# Reading binder substitutions against a DUF3168 protein

The target is a DUF3168 domain-containing protein from Hyphomicrobiales. Its site is a face of beta strands and neighbouring loops, carrying aromatic, aliphatic and charged side chains.

Target sequence: MTSANMELQKAVYLALSGDAALAAKLGGPNIYDHIPAAAAFPYVTFGQTAVYDWSTDSEVGDEHLFTIHVWARAGGRKQVLEIMELIATRITQAALTLDGHRLINMALQYSQARNDDERDGYHGLLRYRAVTEQA

Starting binder, a 78-residue minibinder: SPSPKAKELIHQTIDQMIRLYAESDASSDTFENALAAFAKIVNSKSPEEFQKKFDQWEPIYRALGGDDPSLVEELGRQ

Computed backbone of the complex, before any changes:
Amino acid sequence: MTSANMELQKAVYLALSGDAALAAKLGGPNIYDHIPAAAAFPYVTFGQTAVYDWSTDSEVGDEHLFTIHVWARAGGRKQVLEIMELIATRITQAALTLDGHRLINMALQYSQARNDDERDGYHGLLRYRAVTEQA
Amino acid sequence: SPSPKAKELIHQTIDQMIRLYAESDASSDTFENALAAFAKIVNSKSPEEFQKKFDQWEPIYRALGGDDPSLVEELGRQ
Repeated sequence: MTSANMELQKAVYLALSGDAALAAKLGGPNIYDHIPAAAAFPYVTFGQTAVYDWSTDSEVGDEHLFTIHVWARAGGRKQVLEIMELIATRITQAALTLDGHRLINMALQYSQARNDDERDGYHGLLRYRAVTEQA
Repeated sequence: SPSPKAKELIHQTIDQMIRLYAESDASSDTFENALAAFAKIVNSKSPEEFQKKFDQWEPIYRALGGDDPSLVEELGRQ
């Protein structure tokens, strides 16, 4: 049985990587768990996940708190915001399938775009909360 | 599995850190590190581990602009 968190990350990755509007805005398949050394901007990465036991007396379940990051340079803040909107729209519309688990809730809790001085660019962050139950 | 009170404190602390980040000039790395360190507090298996992880989290929380760790101190009592 694959963990709920692994299934959730896989489902989100597949939903985003399979979206044509997002791919066009990224200019390629620029969605990474670990970025390559020469990654082209813009690109998307997944942040750390905090997973908490969210079981009840009758249901085994977890709460997942994770982030999705958008990195841009020449396209600026506007490009970051456009990509963030496409990500949020896709996650809202996608029917995420988790093998052996059931997605109970998936909600965007926080989003922000800021300057990223370290990379001489711009950084978008989307913070998600998901609740899963073992199916 | 956390008690209902502990779950409430966990969510309140996460909401507090989100608001602090939104209102500060802290880096996204600081924010992510604060959340990751807090997850280690929540998943601690002993009072000794809790205190160690709290001590690691608190300076990051303060770098985020936090000045009142009372929610997490109460969580330690749960």

The binder's helix 1 lies against target Y52, W54, E63, L65, Y110 and R114, while helix 2 meets target Q48, A50, Y52, H69 and L125. All structures and outcomes here come from computation, and none from measurement. Each trial makes substitutions in the incumbent, the best binder so far.

## Trial 1

What do Y21N and N43F do together?

Prediction: The pair ranks far worse than the start. Binder Y21, in helix 1, rests against target R114, while binder N43, in helix 2, only grazes target V51 and Y52. The variant cannot be placed reliably on the target. Losing the aromatic ring is a plausible cause, but either substitution could be responsible.

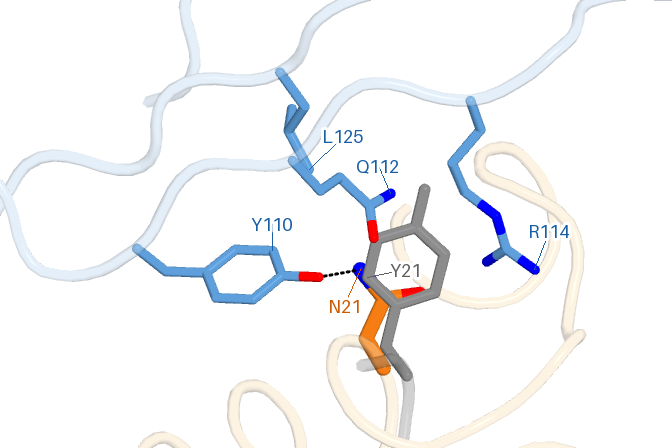
Y21N near target Y110, Q112, R114 and L125, with the old side chain gray, the new one orange and target residues blue. Here and below, any dashes link polar atoms that lie close in one sampled model; only those that persist from model to model count as bonds in the text.

## Trial 2

How does the binder fare with S1P and Y21R?

Prediction: These substitutions are expected to hurt, and the start remains the incumbent. The binder's terminal S1 touches target D53, and its Y21 touches target R114. An arginine facing another arginine could be repelled, but the variant has no dependable pose, and the proline may also contribute.

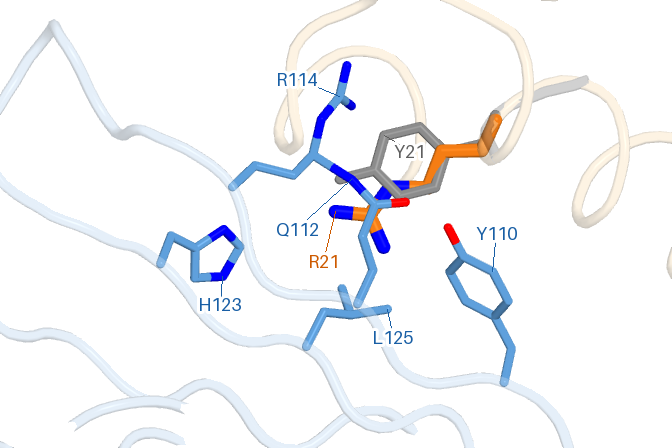
Y21R, overlaid on the earlier pose, near target Y110, Q112, R114, H123 and L125.

## Trial 3

What follows from I18T with E58L?

Prediction: The variant ranks far better and becomes the incumbent, carrying both substitutions forward. In helix 1, threonine keeps isoleucine's packing against target Y110 and adds a hydrogen bond to target R127. Binder position 58, in helix 3, has no consistent target contact before or after.

The pose shifts, bringing binder I10 against target W54 and binder I14 against target Y52. A small hydroxyl-bearing side chain plausibly suits a spot shared by a ring and a charge, although neither substitution is tested alone.

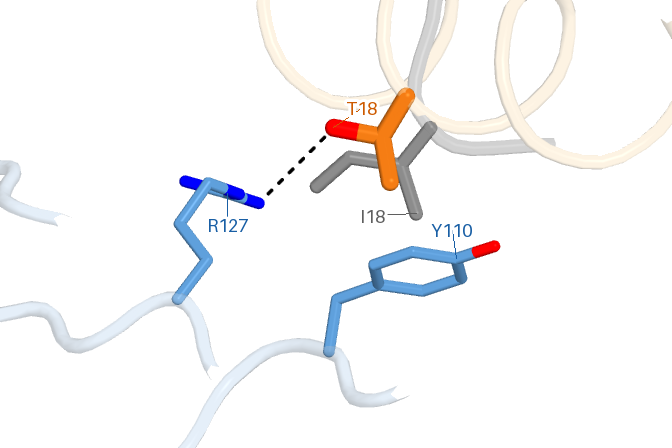
I18T beside target Y110 and R127.

## Trial 4

What is the effect of H11W in helix 1?

Prediction: It is predicted to destabilize the complex. Histidine lies against target W54 and E63 and hydrogen-bonds to the latter. Tryptophan keeps that bond but trades target W54 for L65, Q109 and R129, while the binder's first two residues lose their contacts with target S55 and D53. The larger ring may fit less comfortably despite reaching further.

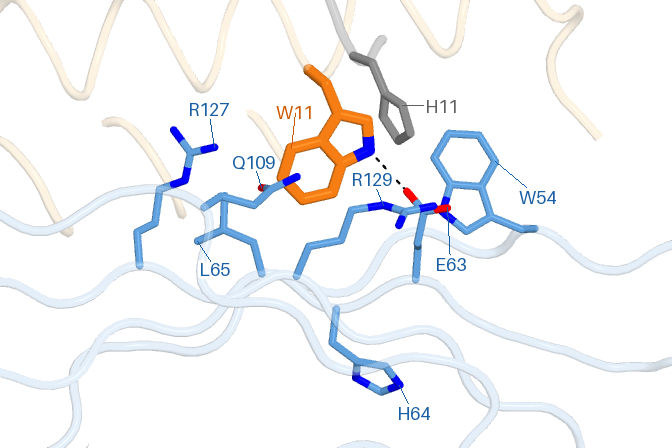
H11W among target W54, E63, L65, Q109 and R129.

## Trial 5

How do T18Q and A39Y compare with the incumbent?

Prediction: They rank far worse. Binder Q18 touches target Y110 and R127 but lacks threonine's hydrogen bond. In helix 2, binder A39 sits against target A50 and Y52; tyrosine instead meets target Q48, T49, A50 and L65, and the binder moves. Crowding, the missing bond or both could explain the drop.

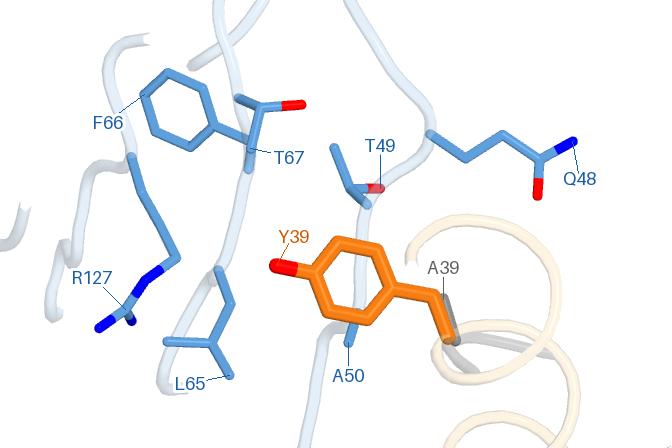
A39Y near target Q48, T49, A50 and L65, with the old binder overlaid on the new pose.

## Trial 6

What happens with L35P in helix 2?

Prediction: Proline is expected to hurt badly. The leucine only brushes target A50, Y52 and R127, yet its replacement leaves no reliable pose. Proline lacks the backbone amide hydrogen that a helix uses, so it probably distorts the helix supporting other contacts.

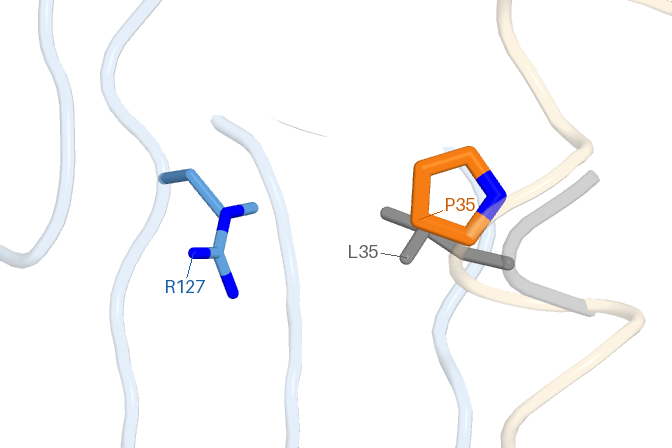
L35P, overlaid on the earlier pose, near target R127.

## Trial 7

Where does the pair I10L and I14V rank?

Prediction: It ranks far worse than the incumbent. In helix 1, binder I10 presses against target W54, whereas leucine merely skims target Y52. Binder I14 spans target Y52 and L65, whereas the shorter valine keeps only L65. Both substitutions preserve hydrophobicity, suggesting that exact shape matters here, though their effects cannot be separated.

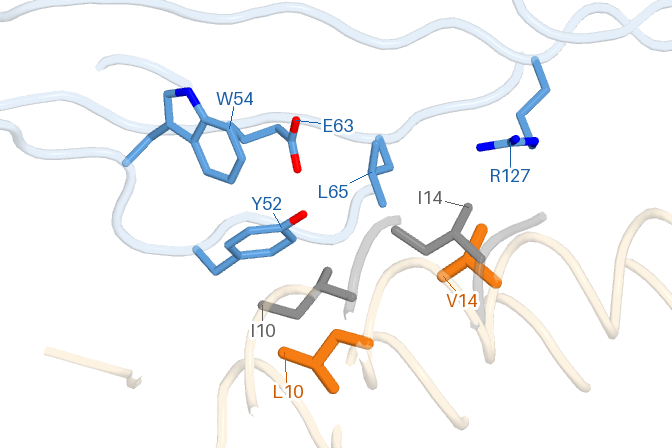
I10L and I14V near target Y52, W54, E63, L65 and R127.

## Trial 8

What comes of combining K7F and V42L?

Prediction: The combination is predicted to destabilize the complex greatly. Binder K7, in helix 1, lies along target W54 and hydrogen-bonds to the backbone of target S55. Phenylalanine contacts target W54 and E63, but its ring cannot supply that bond. In helix 2, V42L exchanges target Y52 for A50, and the pose changes. Either lost contact might have helped position the binder.

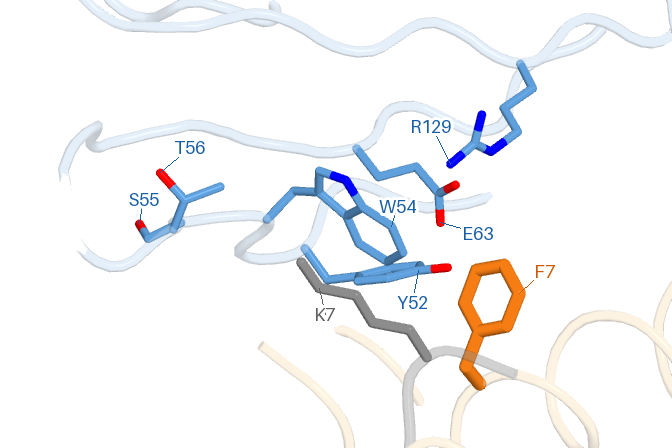
K7F near target Y52, W54, S55 and E63.

## Trial 9

How does S28G in helix 2 affect the design?

Prediction: A large destabilization of the complex is predicted. Serine makes only glancing contact with target H69, H123 and L125. Glycine forms a backbone hydrogen bond to target D116, but the binder repositions and its I10 leaves target W54. Glycine's flexibility may loosen this part of the helix.

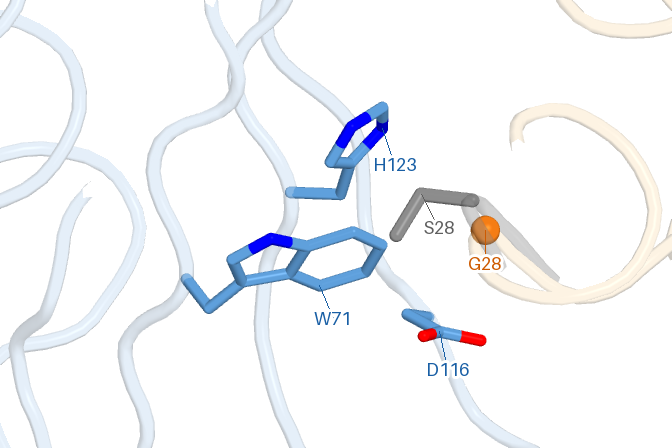
S28G near target W71, D116 and H123, with the old binder overlaid on the new pose.

## Trial 10

What does H11L do in helix 1?

Prediction: Leucine ranks far worse. In a shifted pose it touches only target L65, giving up histidine's packing against target W54 and hydrogen bond to target E63. Tryptophan keeps that bond and costs less, which suggests that this position benefits from a donor facing the carboxylate.

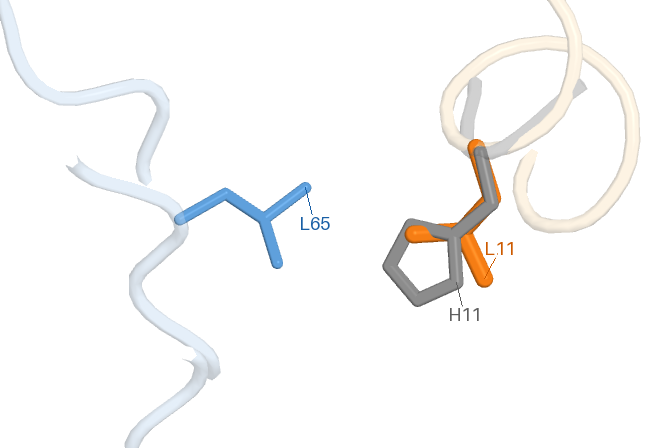
H11L beside target L65, with the old binder overlaid on the new pose.

## Trial 11

How does the design respond to S28N?

Prediction: The substitution is expected to hurt severely. Asparagine turns serine's faint contact with target H69 into a hydrogen bond, but binder I10, Y21 and E32 lose packing against target W54, Y110 and T67, respectively. Both replacements at position 28 gain a bond and rank lower, so serine may simply accommodate the surrounding interface better.

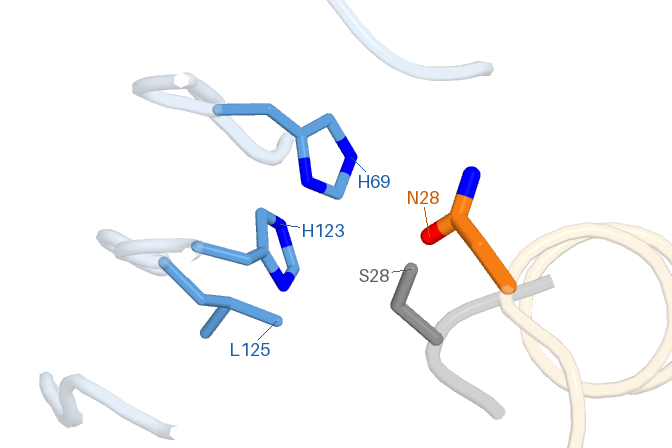
S28N near target H69, H123 and L125.

## Trial 12

What is the result of I14P in helix 1?

Prediction: This variant ranks far worse. Proline retains isoleucine's contact with target L65 but loses target Y52. The pose moves, and binder K7 no longer rests on target W54. As at position 35, helix distortion is a likely cause, here compounded by lost packing.

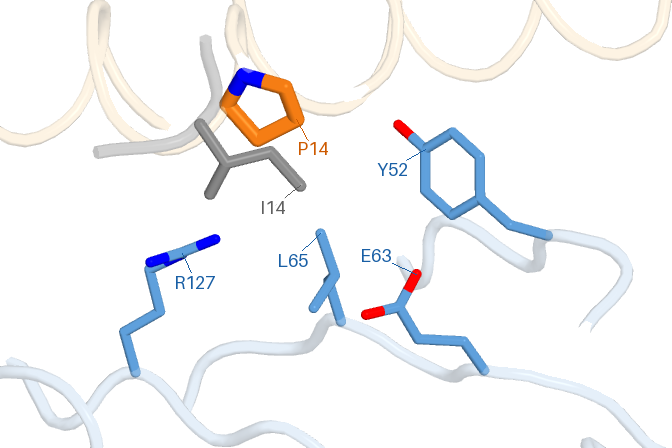
I14P near target Y52, E63, L65 and R127.

## Trial 13

What does D29E in helix 2 change?

Prediction: It is expected to help, and it joins the incumbent. Neither aspartate nor glutamate holds a lasting target contact, so direct contacts do not explain the gain. Elsewhere, binder D15 gains a salt bridge to target R127, while binder F38 loses target Y52. Glutamate's greater preference for helices is one possible explanation.

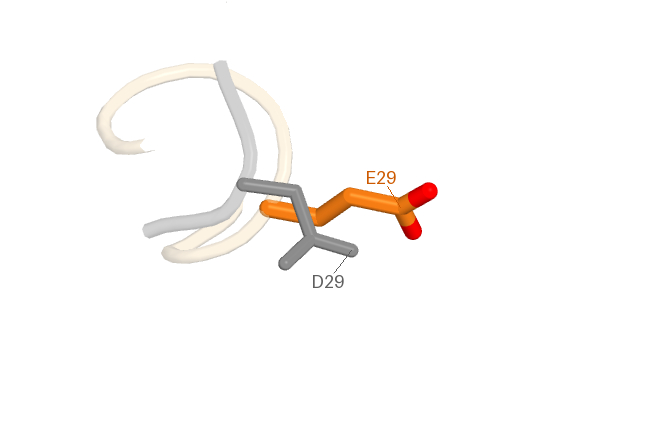
D29E, with no target residue close enough to be drawn.

## Trial 14

How does A36V in helix 2 fare?

Prediction: Valine is predicted to stabilize the complex and is carried forward. Alanine scarcely reaches target Q48, whereas valine settles against target Q48 and A50, probably filling spare room. Binder Y21 also gains a hydrogen bond to target Q112, although the salt bridge from binder D15 disappears.

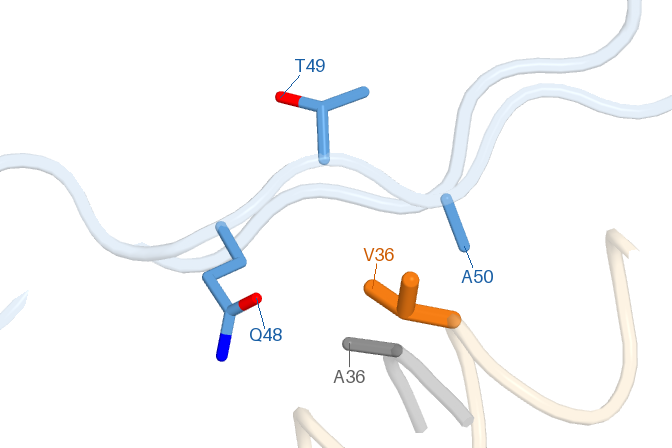
A36V beside target Q48, T49 and A50.

## Trial 15

What happens when helix 1 carries Y21W?

Prediction: The design ranks far worse. The incumbent's tyrosine contacts target Y110, Q112, R114 and L125 and hydrogen-bonds to Q112. Tryptophan keeps target R114 and L125, including a backbone hydrogen bond to R114, but loses Y110 and Q112. Tyrosine's shape and hydroxyl appear to matter beyond aromatic character alone.

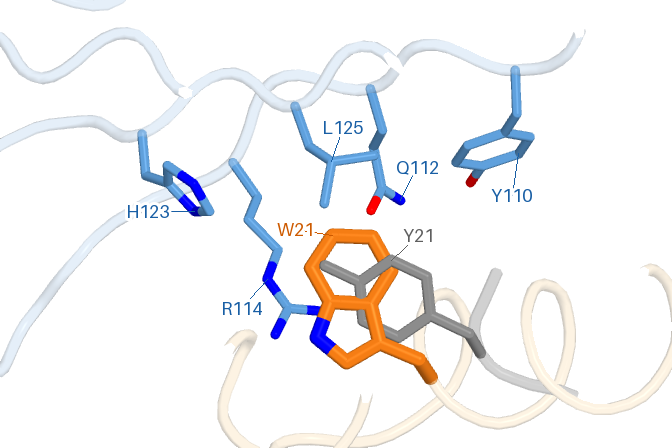
Y21W among target Y110, Q112, R114, H123 and L125.

## Trial 16

What effect does E32Y have in helix 2?

Prediction: It is predicted to destabilize the complex sharply. Glutamate hydrogen-bonds to target T67, H69 and the backbone of Q48. Tyrosine reaches toward target I35, T45 and W71 and bonds to the backbone of target F46, while the binder shifts. A bulky ring with one hydroxyl probably cannot replace the carboxylate's network.

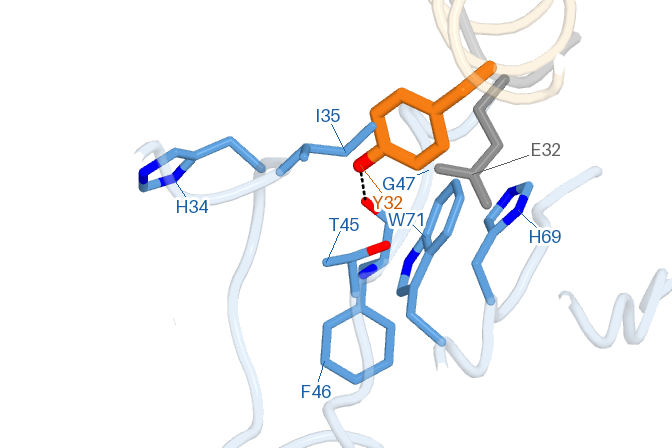
E32Y near target I35, T45, F46, G47, H69 and W71, with the old binder overlaid on the new pose.

## Trial 17

Where does N43G in helix 2 leave the design?

Prediction: It ranks about the same, and the incumbent stays. Asparagine hydrogen-bonds to the backbone of target V51 and D53, while glycine makes no persistent contact. Those bonds may contribute little, or a bond gained between binder K7 and the backbone of target S55 may compensate.

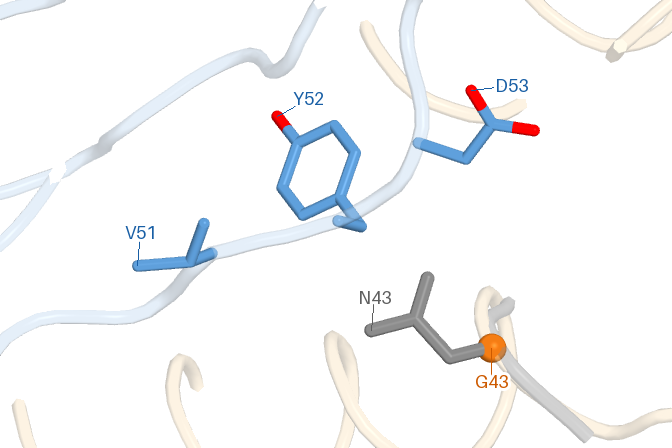
N43G near target V51, Y52 and D53.

## The resulting design

The best design overall comes from trial 14. It carries I18T, D29E, A36V and E58L, ranks far better than the start and has a confidently predicted interface.

Final sequence: SPSPKAKELIHQTIDQMTRLYAESDASSETFENALVAFAKIVNSKSPEEFQKKFDQWLPIYRALGGDDPSLVEELGRQ

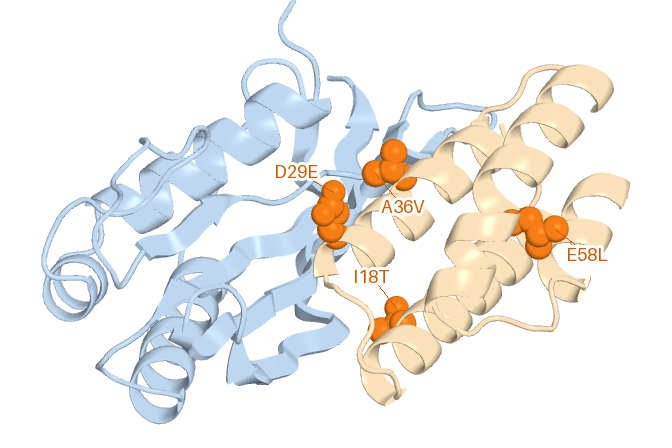
The final complex, with the target pale blue, the binder pale orange and side chains that differ from the start as orange spheres.

## What this target wants from a binder

Along helix 1, the predictions favor histidine at binder position 11, bonding to target E63, and tyrosine at 21, spanning target Y110, Q112, R114 and L125. Evidence from paired substitutions also supports lysine at 7 beside target W54, isoleucines at 10 and 14 over target Y52, W54 and L65, and threonine at 18 bonding to target R127.

Along helix 2, they favor glutamate at 32 for target Q48, T67 and H69, and a compact hydrophobic valine at 36 for target Q48 and A50. Serine at 28 and glutamate at 29 are preferred despite little or no direct contact. Alanine at 39 and valine at 42 appear to suit target Y52, though neither is tested alone, while position 43 tolerates glycine.

The predictions disfavor proline within these helices, larger rings at 11, 21 and 32, and substitutions that gain a local contact while disturbing the wider fit.